# A helical minibinder against 4-hydroxybenzoyl-CoA reductase subunit gamma

We began with a minibinder of 77 residues, its first three helices resting against a loop-rich face of the gamma subunit of bacterial 4-hydroxybenzoyl-CoA reductase. All the structures and binding outcomes I describe were computed, and none was measured.

The target sequence, possibly a single domain: MKRLITLNINGQDFDLAVSPRDLLVDVIRRKVGLTGTKKGCGQGDCGACTVLVDGRPVLSCLTLAVAAQGKKIQTIEGFSEGEKLHPIQASFVEHGAVQCGFCTPGMILSAKALLDRSPDPSEEEIKRGIAGNLCRCTGYKKIVESIEAAAEKLAAREEGRMS

The starting binder: GKYEELIDAIVEFVEEIKDPDVQHFATYVMLRLRENPGKDYEEVIEEAAKEYSKKYSIEINEEMKEFLEKLKKVLEQ

Predicted complex (target, then binder):
């Protein structure tokens, strides 16, 4: 039986009719139409479905949509800063950490959550922060380098390069 | 049927619990039940719990045990 729920996604409220059994990943992709969130394995193994829920990385394929009510959901679509790539996105492109792009949205959001809590992370912290995200197309070394470079970009921006 | 009763119990539990890790665990079990039609339900649930514990390097906490006990009661009816 369908229920009416409201989800806050990327700062916007969406009123949705969902089944109590509907997974968050499917609601985001199919009912809201935000297909940047990828459904990979569908079983919690690969992390492609990672979104941020109240700033924490969450496997949307293992989250019931009804359980996400009252929380702030962020997907890759809400990540850009106007027409400019977010520094994390730019860093992934610059360091060749994007091949097929399937794992990339989840990796970027995991990196965002990490850098929000640890702005100058060690390599160990980076590896731990993305441990839930598998990428078979892109080498992990390039992903780690991209996150390190993104941290530098964000630190430089925050030091008030006087903007 | 019994499958539908299990899924309904899982959804009800997930809505009552506030701990995201416990919600995640219960949803994992639900997916394993969904993906293994025709298999013995108790066996699927037990295997899912063990897989989850290994995959996320966590011990099954008291709320997760409570969840598993609720499902066992549904199976006993």
């Amino acid at each position: 039986m369908k229920r009416l729920i409201t989800l806050n996604i990327n700062g916007q409220d969406f009123d949705l009719a969902v089944s109590p059994r509907d997974l968050l990943v499917d609601v985001i992709r199919r009912k809201v139409g935000l297909t940047g969130t990828k459904k990979g394995c569908g079983q919690g193994d690969c992390g492609a479905c990672t979104v941020l829920v109240d700033g924490r990385p969450v496997l949307s394929c293992l989250t019931l949509a009804v359980a996400a009510q009252g929380k702030k959901i962020q997907t890759i679509e809400g990540f850009s800063e106007g027409e400019k790539l977010h520094p994390i996105q730019a860093s992934f492109v610059e360091h060749g950490a994007v091949q097929c792009g399937f794992c990339t949205p989840g990796m970027i959001l995991s990196a965002k959550a990490l850098l929000d809590r640890s702005p100058d992370p060690s390599e160990e912290e980076i590896k731990r922060g993305i441990a839930g995200n598998l990428c078979r197309c892109t080498g992990y070394k390039k992903i780690v380098e991209s996150i390190e470079a993104a941290a530098e970009k964000l630190a430089a921006r925050e030091e008030g390069r006087m903007s | 049927g019994k499958y539908e009763e299990l899924i309904d119990a899982i959804v009800e539990f997930v809505e009552e619990i506030k701990d995201p890790d416990v919600q995640h665990f219960a949803t994992y079990v639900m997916l394993r039940l969904r993906e293994n039609p025709g298999k013995d339900y108790e066996e699927v649930i037990e295997e899912a719990a063990k897989e989850y514990s290994k995959k996320y390097s966590i011990e099954i906490n008291e709320e997760m045990k409570e969840f598993l006990e609720k499902l066992k009661k549904v199976l006993e009816q």

On binder helix 1, Glu4 and Asp8 formed salt bridges with target Arg21, and Glu15 with target Arg3. Target Leu23, Leu62 and Leu64 offered a hydrophobic patch to helices 1 and 2, while helix 3 reached target Gly44 and Asp45.

In each round, a script made substitutions in the best binder so far, which I call the reference.

## 1. Lys70Arg

Binder Lys70, on helix 4, had no lasting contact with the target. With Lys70Arg, the predicted association seemed to hold, and the reference stayed. Arginine found no partner either, so this probably just exchanged one positive charge for another outside the interface.

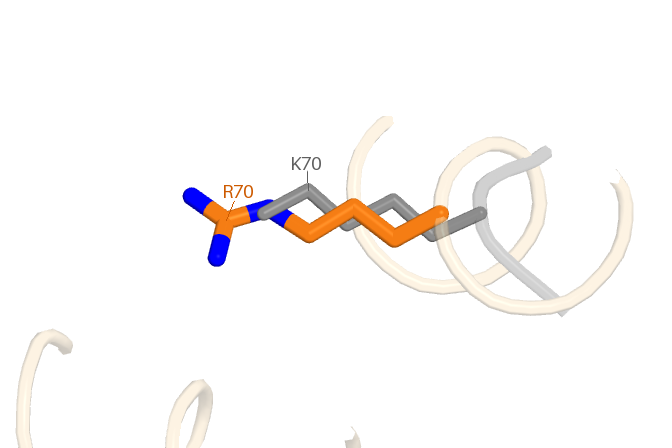
Lys70Arg, with no target residue near enough to draw; close-ups show the old side chain in gray, the new in orange and target residues in blue. Here and below, any dashes link polar atoms that lie close in one sampled model; some don't hold up in repeat predictions, and the text doesn't count them.

## 2. Glu15Met + Lys55Glu

Binder Glu15 paired with target Arg3 and lay against target Val66, while binder Lys55 paired with target Asp45. The prediction was that these substitutions greatly weakened binding, and they were dropped. Met15 still touched both neighbors, but Glu55 put a negative charge beside target Asp45. That repulsion is a plausible cause, though two salt bridges vanished together.

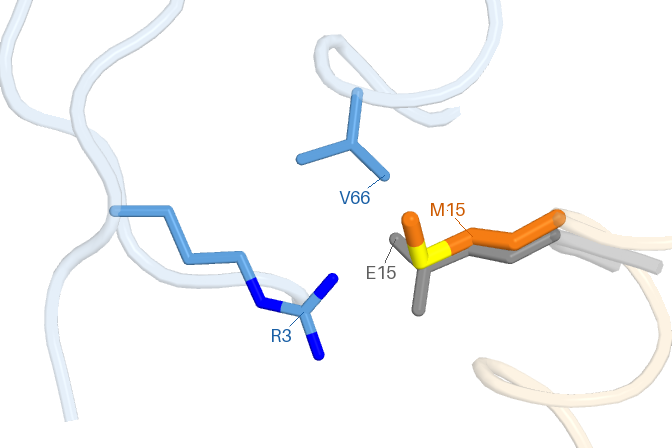
Glu15Met, shown with target Arg3 and Val66.

## 3. Leu31Ile

On binder helix 2, Leu31 rested against target Leu23 and Leu62. Given Leu31Ile, the variant was expected to bind about as well as the reference, which remained in place. Isoleucine kept both contacts, and binder Lys55 gained a hydrogen bond to the backbone of target Gln43. Apparently either isomer could cover these leucines.

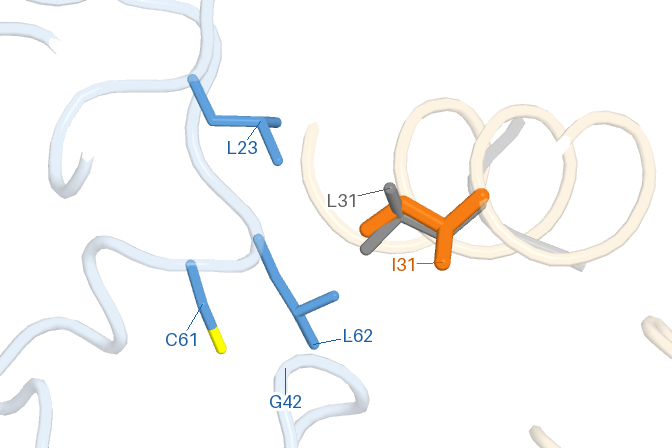
Leu31Ile, shown with target Leu23, Gly42, Cys61 and Leu62.

## 4. Val14Ile + Glu15Asp

Binder Val14 touched target Leu64, next to Glu15 and its salt bridge with target Arg3. With this pair, the predicted association deteriorated sharply, so neither was kept. No reliable pose emerged to inspect. Isoleucine adds a carbon and aspartate favors helices less than glutamate, so crowding or a less stable helix might have contributed.

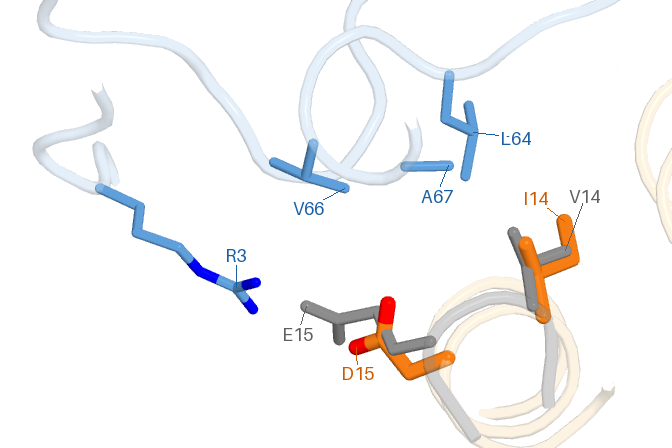
Val14Ile + Glu15Asp, shown with target Arg3, Leu64, Val66 and Ala67.

## 5. Glu4Ala + Val11Asn

Binder Glu4 paired with target Arg21, and binder Val11 nestled among target Pro20, Arg21 and Leu64. The modelled effect was much weaker binding, and we kept the reference. The binder could not be placed with confidence. Losing a charge partner could matter, as could putting an amide against nonpolar surface, and this round could not separate them.

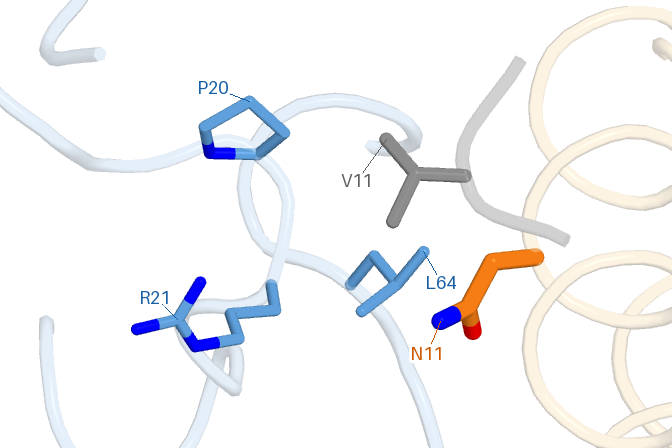
Val11Asn, shown with target Pro20, Arg21 and Leu64.

## 6. Gln23Lys + Thr27Ile

Binder Gln23 only grazed target Ala67 and Lys71, whereas binder Thr27 sat against target Leu62 and Leu64. Given both substitutions, the variant was expected to fall far short of the reference, and it was discarded. Its pose was uncertain, so I can only speculate: lysine might repel target Lys71, and isoleucine takes more room than threonine while offering no hydroxyl.

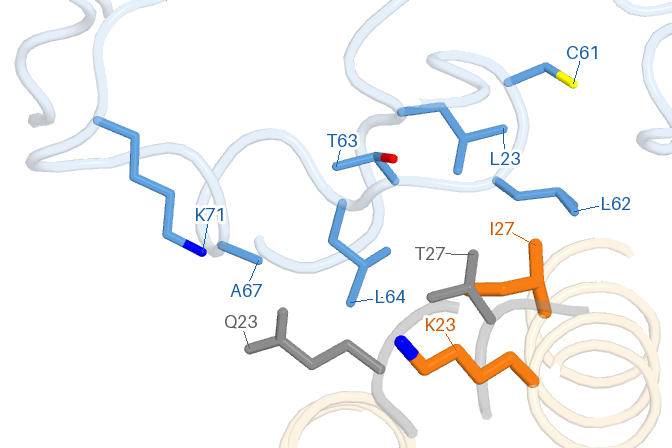
Gln23Lys + Thr27Ile, shown with target residues including Leu62, Leu64, Ala67 and Lys71.

## 7. Val14Met + Arg32Ser

Binder Val14 leaned on target Leu64, and binder Arg32 brushed target Gln43. With these two changed, the computed association fell away steeply, and the reference stood. Again there was no dependable pose. Both larger residues tried at position 14 had now fared badly, suggesting limited room, but each came with a second substitution.

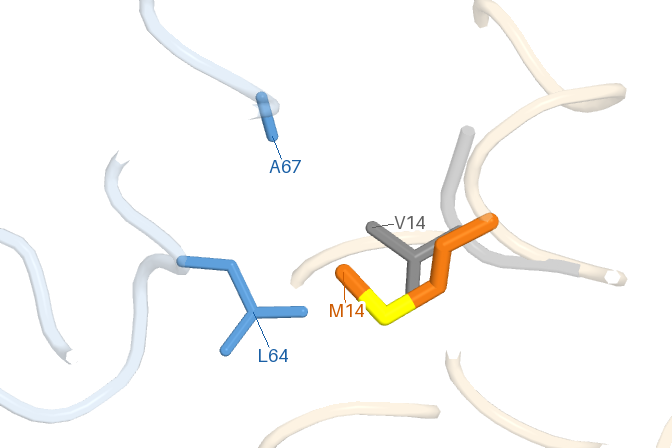
Val14Met, shown with target Leu64 and Ala67.

## 8. Asp8Gln + Val11Phe

Binder Asp8 supplied a salt bridge to target Arg21, one helical turn from Val11 and its contacts with target Pro20, Arg21 and Leu64. The prediction was that this pair weakened binding severely, so it was set aside. No trustworthy arrangement was found. As in round 5, an acid facing target Arg21 and the compact valine were lost together, and either could have been responsible.

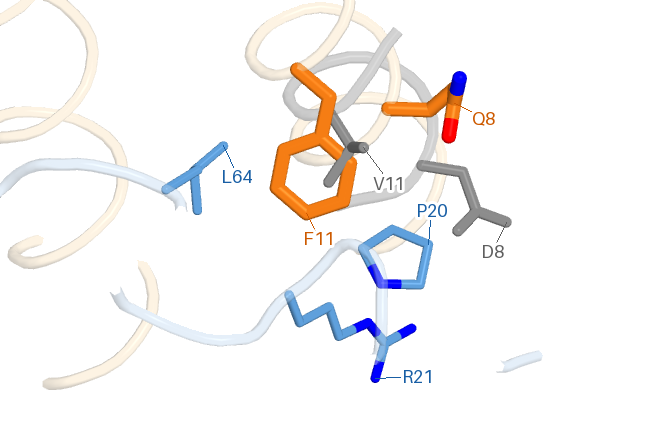
Asp8Gln + Val11Phe, shown with target Pro20, Arg21 and Leu64.

## 9. Tyr28Arg

Binder Tyr28 lay against target Leu62. Given Tyr28Arg, the variant was expected to roughly equal the reference, and it was not adopted.

Arg28 left the leucine for a salt bridge with target Asp45 and a hydrogen bond to the backbone of target Gln43. Elsewhere, binder His24 gained contact with target Leu59, binder Lys55 pressed against target Asp45, and binder Arg32 hydrogen-bonded to target Gln43. Why no gain? Perhaps the new polar contacts only repaid the lost packing and the cost of shedding water.

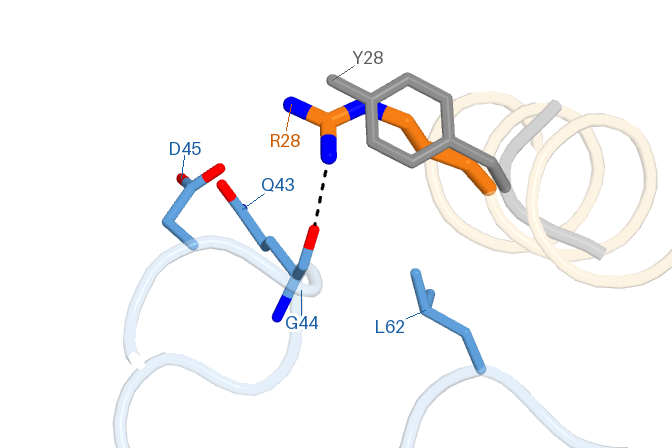
Tyr28Arg, shown with target Gln43, Gly44, Asp45 and Leu62.

## 10. Leu31Met + Glu35Gln

Binder Leu31 covered target Leu23 and Leu62, while binder Glu35 scarcely reached target Gln43. With this pair, the predicted association deteriorated, and the reference stayed. Met31 kept both leucine contacts and Gln35 skimmed target Gly42 and Gln43, but binder Tyr28 lost target Leu62. The packing may have been disturbed, although round 9 had tolerated losing that contact when others replaced it.

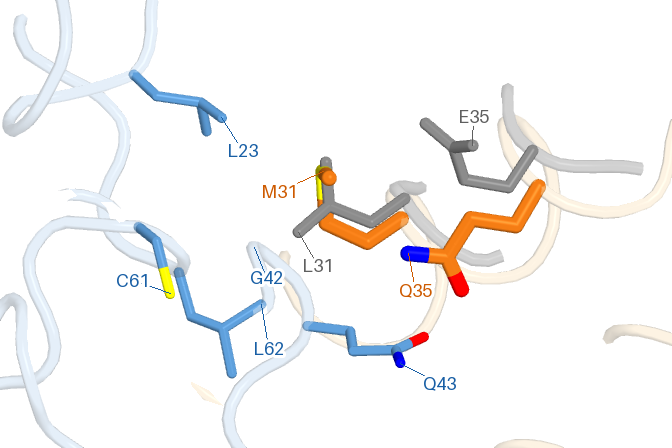
Leu31Met + Glu35Gln, shown with target Leu23, Gly42, Gln43, Cys61 and Leu62.

## 11. Arg32Leu + Lys55Asn

Binder Arg32 lightly touched target Gln43, and binder Lys55 formed its salt bridge with target Asp45. The computed effect was weaker binding, so neither substitution was retained. Leu32 made no lasting contact, and the short, neutral Asn55 hardly reached the aspartate. Together with round 2, this suggested a preference for positive charge here, though Lys55 was never changed alone.

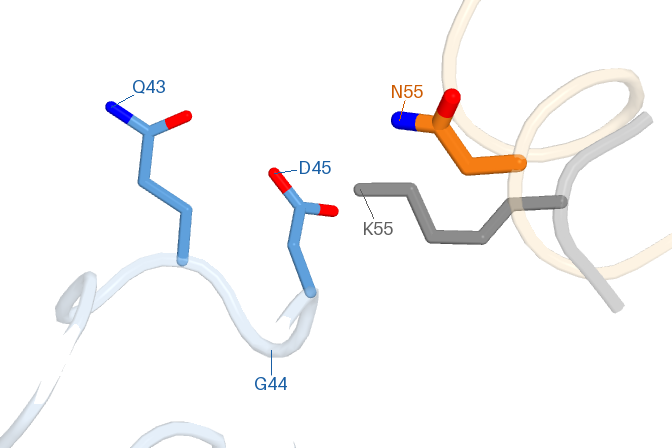
Lys55Asn, shown with target Gln43, Gly44 and Asp45.

## 12. Ile7Met

Binder Ile7, on helix 1, rested against target Arg21. Given Ile7Met, the variant was expected to surpass the reference in binding, and it became the new reference. Methionine touched the same arginine, so the contacts alone did not explain the gain. Its flexible, unbranched side chain may fit better along the arginine's nonpolar stem, and it also favors helices.

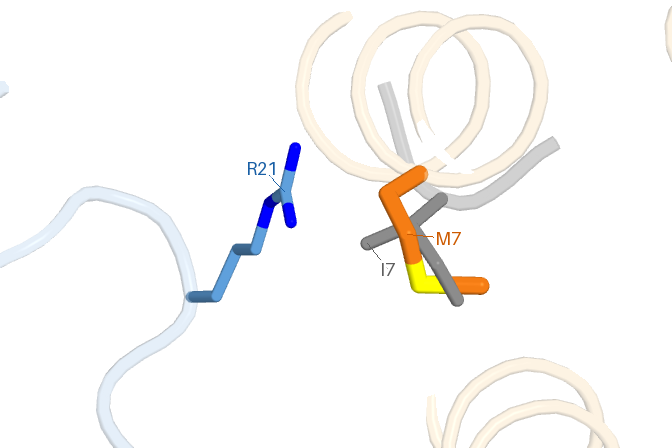
Ile7Met, shown with target Arg21.

## 13. Ser53Leu + Tyr56Phe

On binder helix 3, Ser53 had no regular target partner, and Tyr56 hydrogen-bonded to the backbone of target Gly44. With this pair, the predicted association improved, and both joined Met7 in the reference.

Phe56 gave up the hydrogen bond and settled against target Gly44 and Leu59, while Leu53 stayed off the interface. On helix 2, binder Pro20 gained contact with target Arg56, binder Tyr28 met target Gln43, and binder His24 hydrogen-bonded to the backbone of target Leu59. Losing the hydroxyl may have allowed closer seating, or leucine may have steadied the helix; neither was tested alone.

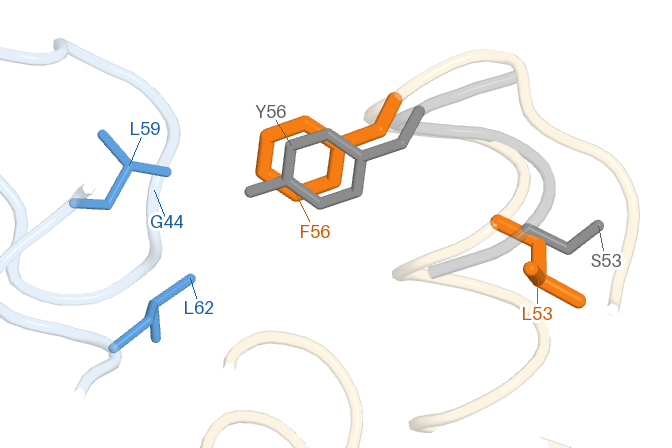
Ser53Leu + Tyr56Phe, shown with target Gly44, Leu59 and Leu62.

## 14. Tyr52Gly

Binder Tyr52 made only glancing contact with target Leu62. The prediction was that Tyr52Gly left binding about unchanged, and it was not carried forward.

Glycine had no steady partner, and contacts shifted around it. Binder Val11, Lys55 and Phe56 gained packing against target Leu64, Gly44 and Leu62, respectively. Binder His24 lost a hydrogen bond to target Thr63, and binder Tyr28 and Lys55 lost packing against target Gln43 and Asp45. These changes may have roughly cancelled.

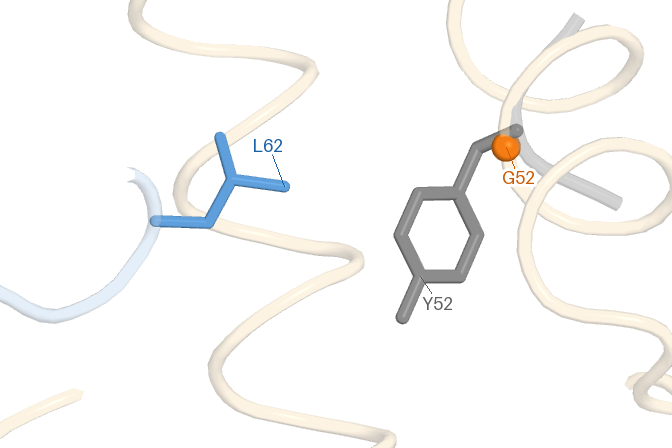
Tyr52Gly, shown with target Leu62.

## 15. Glu43Arg

Binder Glu43, on helix 3, had no persistent target contact. Given Glu43Arg, the variant was expected to match the reference, which we kept. Arginine also stayed clear of the target, which probably explains why even a charge reversal mattered so little.

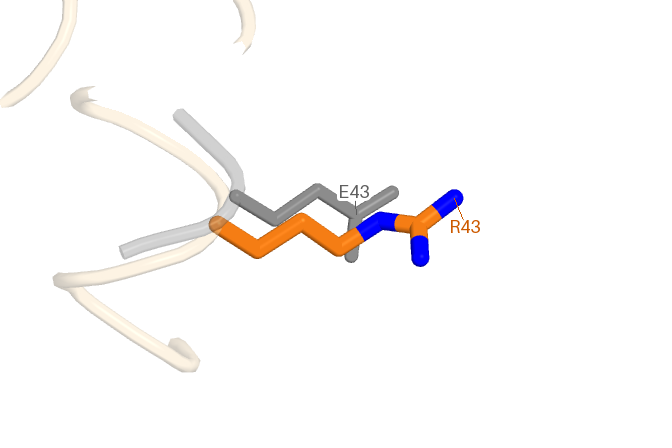
Glu43Arg, with no target residue near enough to draw.

## 16. Glu15Leu

Binder Glu15 still paired with target Arg3 and touched target Val66. With Glu15Leu, the modelled association seemed to hold, and the reference was unchanged. Leucine kept only the valine contact, so the salt bridge appeared dispensable, at least with a hydrophobic replacement. That shifted suspicion in round 2 toward Lys55Glu.

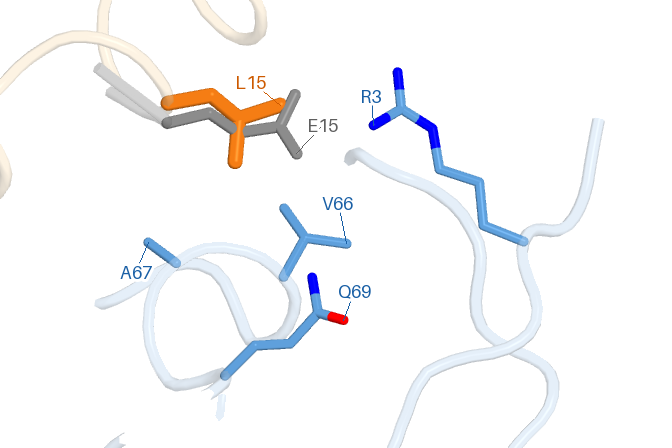
Glu15Leu, shown with target Arg3, Val66, Ala67 and Gln69.

## 17. Tyr28Phe + Glu76Asn

Binder Tyr28 now touched target Gln43 and Leu62, while binder Glu76, on helix 4, had no steady partner. The prediction was that binding stayed much the same, and the pair was not adopted. Phe28 kept only target Leu62, and Asn76 remained outside the interface. The tyrosine hydroxyl and the glutamine contact probably contributed little.

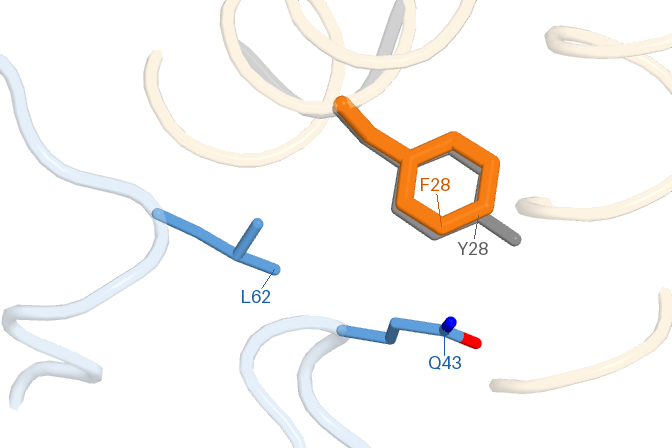
Tyr28Phe, shown with target Gln43 and Leu62.

## 18. Pro20Thr

Binder Pro20, on helix 2, sat against target Arg56. Given Pro20Thr, the variant was expected to bind on a par with the reference, so proline stayed. Threonine merely grazed target Val58, suggesting that the proline's contact was a peripheral one.

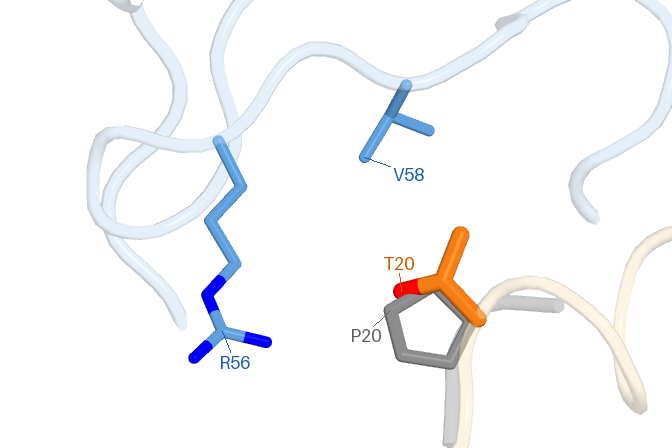
Pro20Thr, shown with target Arg56 and Val58.

## 19. Tyr3Phe

Binder Tyr3, early in helix 1, just brushed target Arg21. With Tyr3Phe, the predicted association held about level, and the reference remained. Phenylalanine made no lasting contact, so the original touch was probably worth little.

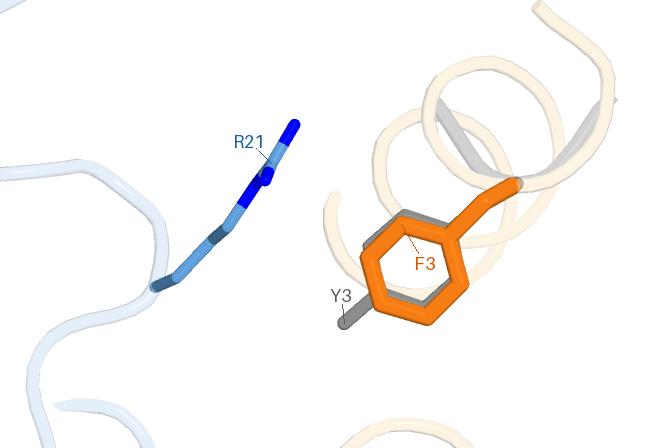
Tyr3Phe, shown with target Arg21.

## What this target wants from a binder

The best design was the reference from round 13, carrying Ile7Met + Ser53Leu + Tyr56Phe. It was predicted to bind far better than the start, with a confidently modelled interface.

Its sequence: GKYEELMDAIVEFVEEIKDPDVQHFATYVMLRLRENPGKDYEEVIEEAAKEYLKKFSIEINEEMKEFLEKLKKVLEQ

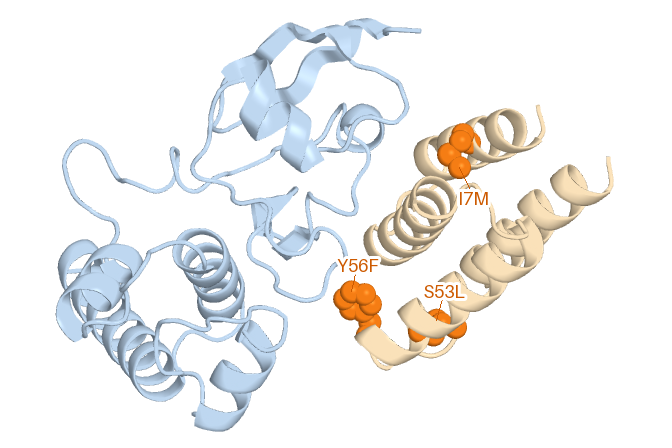
The final complex, with the target in pale blue, the binder in pale orange and side chains that differ from the start as orange spheres.

On binder helix 1, the predictions favored methionine at 7 against target Arg21, flanked by acids at 4 and 8. They also favored keeping compact valines at 11 and 14, against target Pro20 and Leu64, though the evidence for the acids and valines came from paired substitutions.

On helix 2, the favored design covered target Leu23 with binder Leu31, where isoleucine also served, and target Leu64 with binder Met30. Binder Thr27 hydrogen-bonded to the backbone of target Leu62. Binder His24 lay across target Val58, Leu59 and Leu62, hydrogen-bonding to the Leu59 backbone and to target Thr63, and binder Asp21 paired with target Arg56. Binder positions 21, 24 and 30 were never varied, so their preferences remained untested.

On helix 3, the predictions favored a positive Lys55 facing target Asp45, and Phe56 against target Gly44 and Leu59, accompanied by Leu53. Binder positions 3, 15, 20, 28 and 52 tolerated change, as did the more distant 43, 70 and 76.

With the same caution about paired substitutions, the predictions argued against an acid beside target Asp45, removing the acids around target Arg21, enlarging binder residues 11, 14 or 27, and making position 11 polar.